# Side-chain replacements in a minibinder against sigma-70

A tryptophan marked the binding site on RNA polymerase subunit sigma-70 from the Bacillus cereus group, a largely helical surface with both hydrophobic and acidic patches. The starting minibinder, 73 residues long, met it mainly through two helices. All structures and binding changes described here were computed, not measured.

Target sequence: MKPATFTETVVLYEGMIVNQIKKLGIYQDHEEYYQCGLIGLWYAYERYEEGKGSFPAYAVITVRGYILERHIISERFFVGKKMGEIACEMGMTYYQVRWIYRQALEKMRDSVKG

Starting binder: QNFFSLKYIKDLSPKERGKFMYAVLLLEMLKKKGASKEDIKSIFERIVKFREKNGYPKVAEYLKKFYRENIEQ

Co-folded model of the target and the binder:
Amino acid sequence: MKPATFTETVVLYEGMIVNQIKKLGIYQDHEEYYQCGLIGLWYAYERYEEGKGSFPAYAVITVRGYILERHIISERFFVGKKMGEIACEMGMTYYQVRWIYRQALEKMRDSVKG
Amino acid sequence: QNFFSLKYIKDLSPKERGKFMYAVLLLEMLKKKGASKEDIKSIFERIVKFREKNGYPKVAEYLKKFYRENIEQ
Repeated sequence: MKPATFTETVVLYEGMIVNQIKKLGIYQDHEEYYQCGLIGLWYAYERYEEGKGSFPAYAVITVRGYILERHIISERFFVGKKMGEIACEMGMTYYQVRWIYRQALEKMRDSVKG
Repeated sequence: QNFFSLKYIKDLSPKERGKFMYAVLLLEMLKKKGASKEDIKSIFERIVKFREKNGYPKVAEYLKKFYRENIEQ
């Protein structure tokens, strides 16, 4: 049930982005996380293949992942928290946080290289 | 390096500069990844609107200028 255009997708799903930020307990720098959510939604729209499950579920998972990546990077580099500390605060396992962190680093490297 | 962004944003506070730069980097990333102008526009409009409503109208103004000069063309 993917909308015909990404523009329609943004209209339908921008409220979901705000919900994900709130559910993750992110109460500062909402604008930065909203931007990450929009990027995640764009990737979900572009990558979705009919038969992979429902588009709404795929969009939620993808948007949440991009918001989490931004949050973990911020906590790691700007605040200086260890991954175990981040995991505890987020209610996640150390390995979940580490995996997300590695995914974020790979994306940053790809962006720099070109 | 985007040298004119420093010249472009000298009237912004340090916090405003960070918000502007991060938004610019994300828009540039979309362009680099081959996003259509229509898709970039959809994201840009929401980012600007959010900034206007959430106490950063100067950042929104500078993003509009950046968009016109670097993406819309």

Each design was compared with the baseline, the best binder up to that point.

## 1. Design Y22K/E38L

Binder Y22, in helix 1, lay against target E32, C36 and R70, while binder E38, in helix 2, grazed target T7. Following Y22K/E38L, predicted binding was about as strong as before, and the baseline stayed. The lysine still reached target E32 but approached the like-charged R70, and two salt bridges disappeared elsewhere. These contacts did not explain the tolerance.

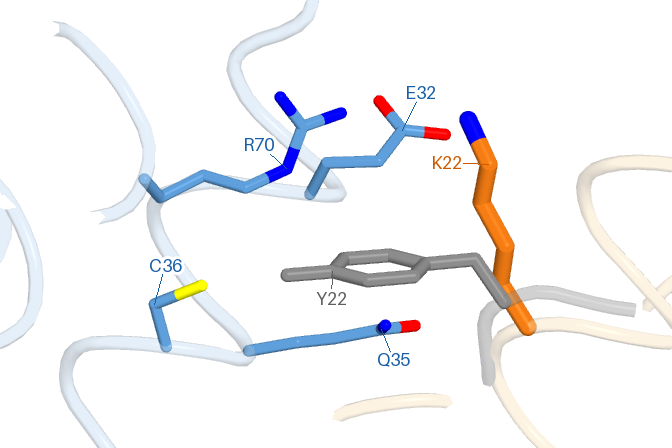
Y22K near target E32, C36 and R70, with the old side chain gray, the new one orange and target residues blue. The close-ups each come from a single predicted structure, whose polar contacts are dashed; a bond that most other predictions lack is treated as absent in the text.

## 2. Design D39N/S42V

In helix 2, binder D39 touched target F6 and hydrogen-bonded to the tryptophan, W42, close to the acidic E46. Binder S42 touched target F6 and hydrogen-bonded to T7. D39N/S42V greatly improved predicted binding and became the baseline. Both hydrogen bonds vanished, but the asparagine still packed against target F6 and W42, and the valine covered T7 and V10. Relief of charge repulsion and added nonpolar contact may both have helped.

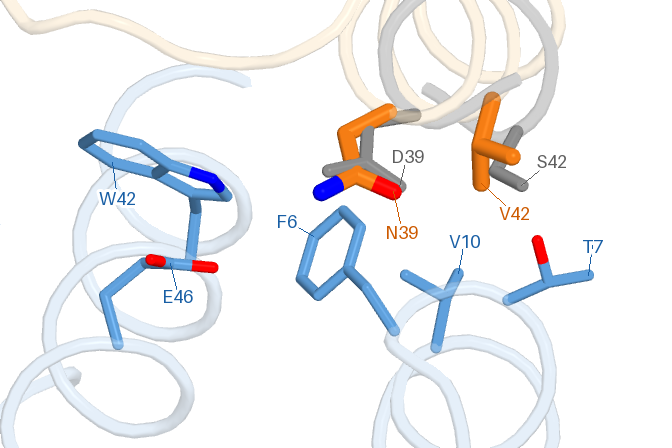
D39N/S42V with target F6, T7, V10, W42 and E46.

## 3. Design K19A/A23G/K32V/R51A

Binder K19 formed salt bridges with target D29, E31 and E32, and binder R51 bridged to E32 and hydrogen-bonded to Q35. The backbone of binder A23 also bonded to target Q35, while binder K32 made only glancing contact. In simulations, this variant bound far less favorably than the baseline. No reliable pose emerged, plausibly because two partners of the acidic patch were removed together.

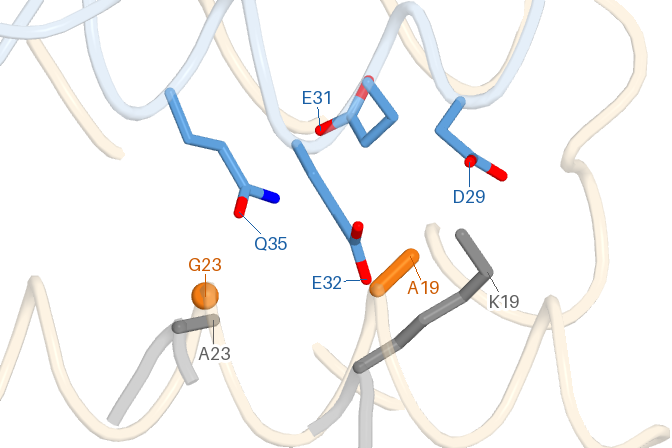
K19A/A23G with target D29, E31, E32 and Q35.

## 4. Design Y22F/R51Y

Binder Y22 rested on target E32, C36 and R70, and binder R51, in helix 2, engaged E31, E32 and Q35. Carrying Y22F/R51Y, the binder was predicted to be stronger, and it became the baseline. The phenylalanine contacted target E32, Q35 and R70. The tyrosine gave up the salt bridge but kept the packing on target E31 and the hydrogen bond to Q35, and binder N54 gained a bond to E31. Close fit may have mattered more than charge here, although neither replacement was tested alone.

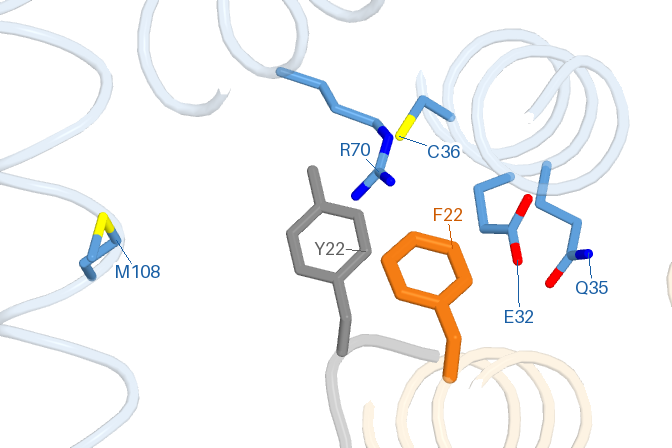
Y22F with target E32, Q35, C36 and R70.

## 5. Design L30Y/I47V

Binder L30, in helix 1, sat against target I39 and W42, and binder I47, in helix 2, against Q35. Following L30Y/I47V, predicted binding was much weaker. The complex could not be placed with confidence, perhaps because tyrosine was too bulky for the space beside the tryptophan.

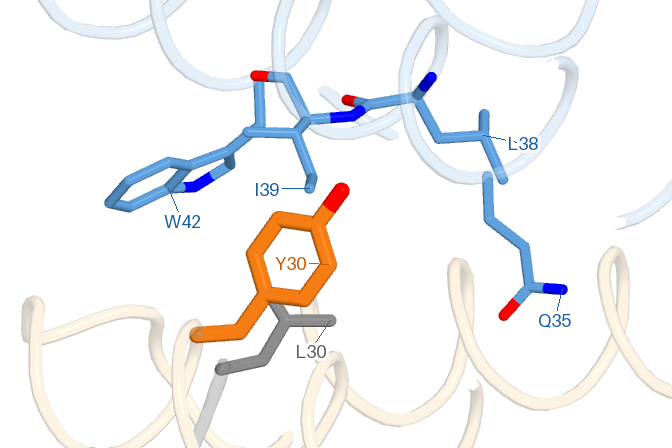
L30Y with target L38, I39 and W42.

## 6. Design K32H/I47V

Binder K32 had no consistent partner, and binder I47 touched target Q35. K32H/I47V weakened predicted binding. The histidine reached target G114 and the valine still met Q35, but binder V42 lost contact with target F6. The shorter side chain at 47 may have loosened helix 2. Because a pose survived, L30Y seemed the likelier cause of its loss in design 5.

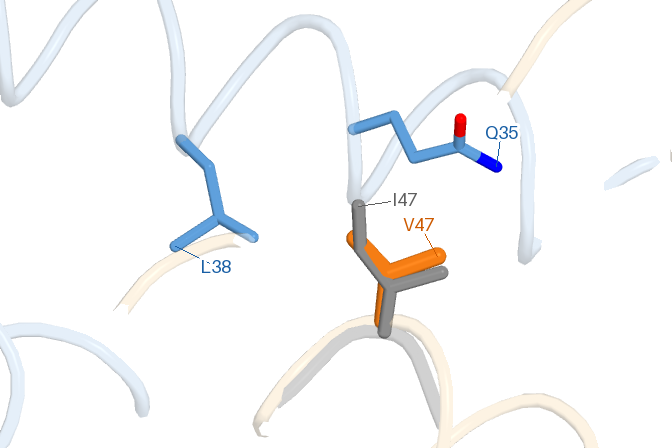
I47V with target Q35 and L38.

## 7. Design F22H/A23I/L26F/A35V

Binder F22 contacted target E32, Q35 and R70, binder A23 grazed Q35, and binder L26 lay on Q35 and I39. Binder A35, in a loop, touched target W42. In simulations, this variant bound far less favorably and had no dependable pose. Enlarging three side chains facing the target may have crowded the interface.

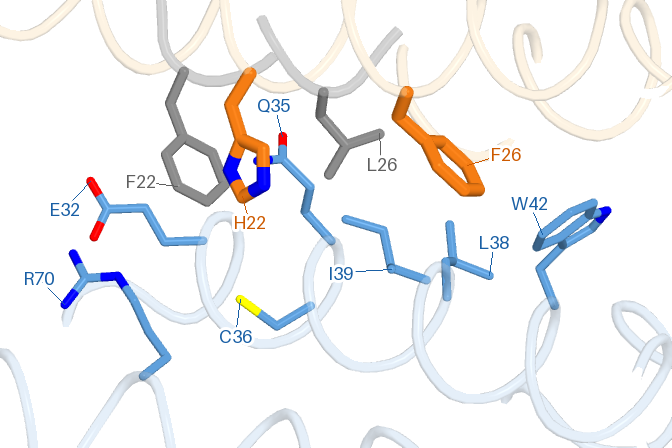
F22H/L26F with target E32, Q35, I39 and R70.

## 8. Design F22N/N39Y

Binder F22 spanned target E32, Q35 and R70, and binder N39 touched target F6. Carrying F22N/N39Y, the binder was expected to be much weaker. Its placement was uncertain, and either lost packing at 22 or added bulk at 39 could have been responsible.

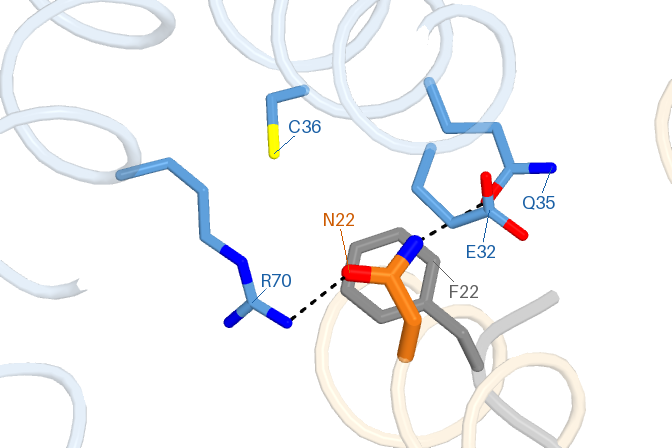
F22N with target E32, Q35 and R70.

## 9. Design F22L/A23D/L26D/K32R

Binder F22, A23 and L26 surrounded target Q35, while binder K32 lacked a steady contact. Following these replacements, predicted binding was much weaker. The pose shifted: the leucine moved onto target R70, F78 and M108, the aspartates bonded to Q35 and R70, and the arginine reached S111 and G114. Binder K19 traded its bridges to target E31 and E32 for one to D29. The new polar contacts apparently did not repay the disruption, which included placing a charge against the hydrophobic target I39.

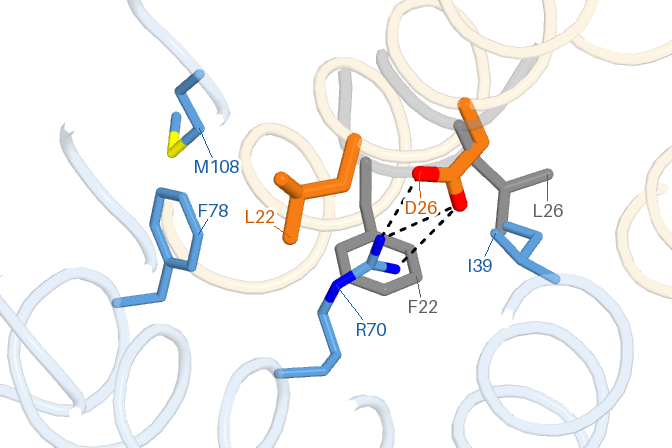
F22L/L26D with target I39, R70, F78 and M108, the old binder overlaid on the new pose.

## 10. Design L26F/E38T

Binder L26 packed against target Q35 and I39, and binder E38 only brushed T7. L26F/E38T sharply weakened predicted binding. The phenylalanine kept the same partners and the threonine had none, so the contacts offered no explanation. The recurrence of L26F from design 7 hinted that a ring fitted poorly there.

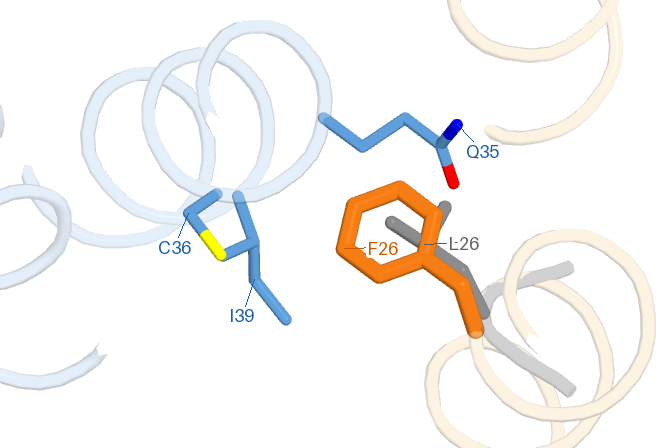
L26F with target Q35, C36 and I39.

## 11. Design F22T/N39M

Binder F22 covered target E32, Q35 and R70, and binder N39 met target F6. In simulations, the F22T/N39M variant bound far less favorably. The threonine retained only target E32. The methionine reached target F6 and W42, but binder K33 lost W42, and binder N54 lost its bond to E31. Reduced packing by helix 1 probably contributed.

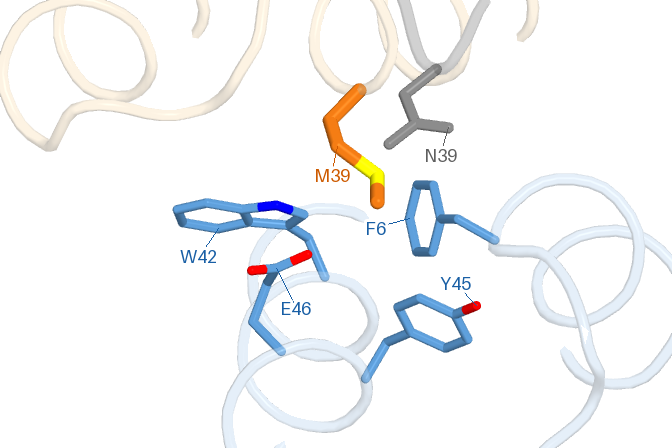
N39M with target F6, W42, Y45 and E46.

## 12. Design F22D/Y51M

Binder F22 lay against target E32, Q35 and R70, and binder Y51 touched E31 and hydrogen-bonded to Q35. Carrying F22D/Y51M, the binder was predicted to be far weaker. No trustworthy pose was found. The aspartate may have repelled target E32, and methionine lacked the tyrosine's hydrogen-bonding hydroxyl.

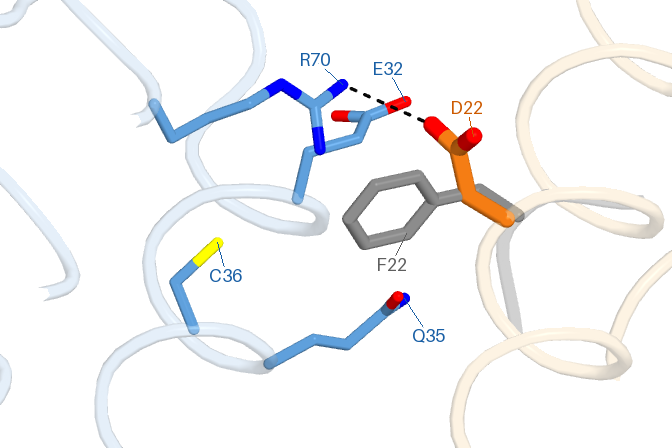
F22D with target E32, Q35 and R70.

## 13. Design L6K/L25S/L26V/R46H

Binder L6, in a loop, and L25, in helix 1, had no stable target contacts. Binder L26 touched target Q35 and I39, and binder R46 lay along V10 and Y34, forming a salt bridge with E14. Following these replacements, predicted binding was stronger, and the design became the baseline. The valine retained target I39, the histidine touched V10 and hydrogen-bonded to E14, and positions 6 and 25 stayed clear of the target. Smaller side chains may have fitted more easily, but the contacts did not explain the gain.

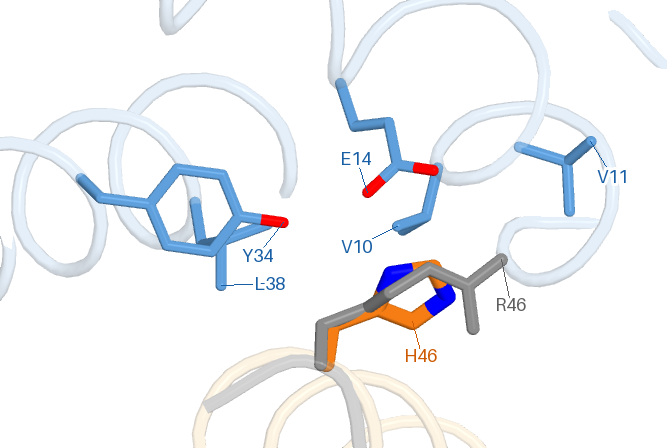
R46H with target V10, E14 and Y34.

## 14. Design V42T/H46N

Binder V42 covered target T7 and V10, and binder H46 touched V10 and bonded to E14. V42T/H46N had little effect on predicted binding and was not retained. The threonine kept the valine's contacts, added target F6 and hydrogen-bonded to T7, whereas the asparagine only skimmed the target. Gain and loss may have cancelled.

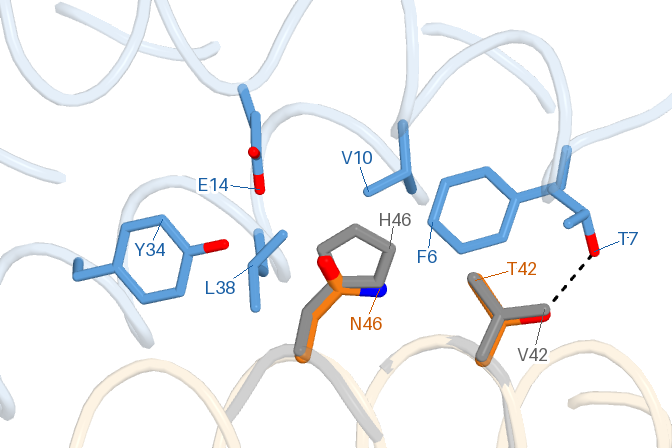
V42T/H46N with target F6, T7, V10 and E14.

## 15. Design K32H/E38D/I43A/Y51W

Binder K32 bonded to the backbone of target G114, and binder E38 grazed T7. Binder I43 packed against target F6 and L38, and binder Y51 engaged E31 and Q35. In simulations, this variant bound far less favorably. The histidine bonded to the target D110 backbone, and the aspartate had no partner. The alanine hardly reached target L38, and the new tryptophan kept E31 without bonding to Q35. These last two losses were the likeliest causes.

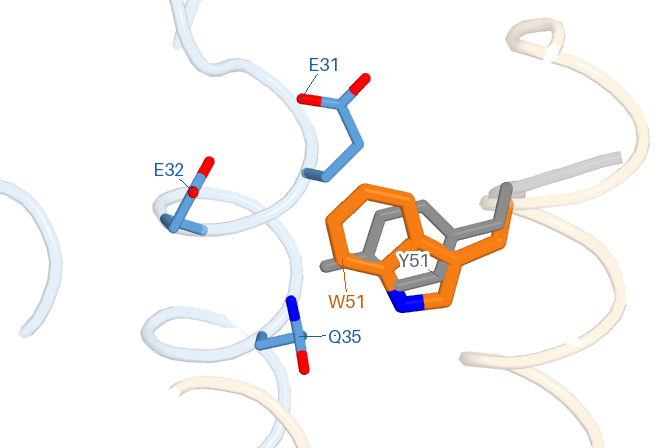
Y51W with target E31, E32 and Q35.

## 16. Design F20L/E28S

Binder F20 and E28, both in helix 1, made no lasting target contact. Carrying F20L/E28S, the binder was predicted to be about as strong as the baseline, which was kept. Neither new residue engaged the target, consistent with positions outside the interface.

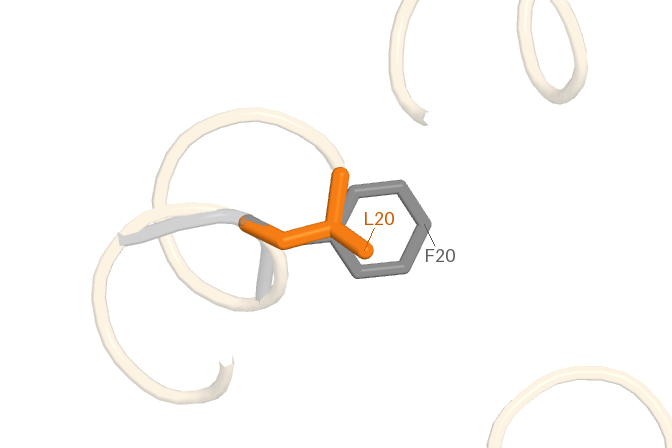
F20L, with no target residue close enough to be drawn.

## What the predictions favored

Design 13 was the best overall, carrying L6K/Y22F/L25S/L26V/D39N/S42V/R46H/R51Y. Its interface was modelled with confidence, and its predicted binding far exceeded that of the starting binder.

Final binder: QNFFSKKYIKDLSPKERGKFMFAVSVLEMLKKKGASKENIKVIFEHIVKFYEKNGYPKVAEYLKKFYRENIEQ

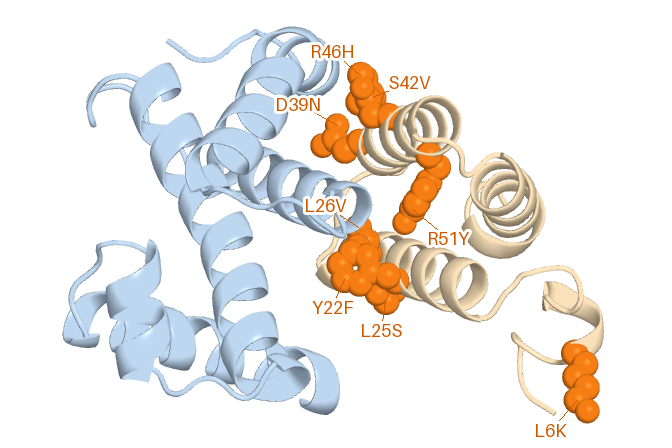
The final complex, with the target pale blue, the binder pale orange and side chains that differ from the start as orange spheres.

Because replacements came in groups, preferences at single positions remained inferences. In binder helix 1, the predictions favored lysine at 19 for target E31 and E32, phenylalanine at 22 across E32, Q35 and R70, and aliphatic residues at 26 and 30 against I39 and W42. Lysine at 22 was tolerated in the starting binder.

In binder helix 2, they favored neutral asparagine at 39 near target F6, valine or threonine at 42 over T7 and V10, and isoleucine at 43 and 47. Histidine at 46 and tyrosine at 51 supplied hydrogen bonds to target E14 and Q35, while binder F50 covered target H30, E31 and Y34.

The predictions argued against designs with rings at binder positions 26 or 30, aspartate at 26, small polar residues at 22, large ones at 39, shortened side chains at 19, 43 or 47, or a residue at 51 that did not hydrogen-bond to target Q35.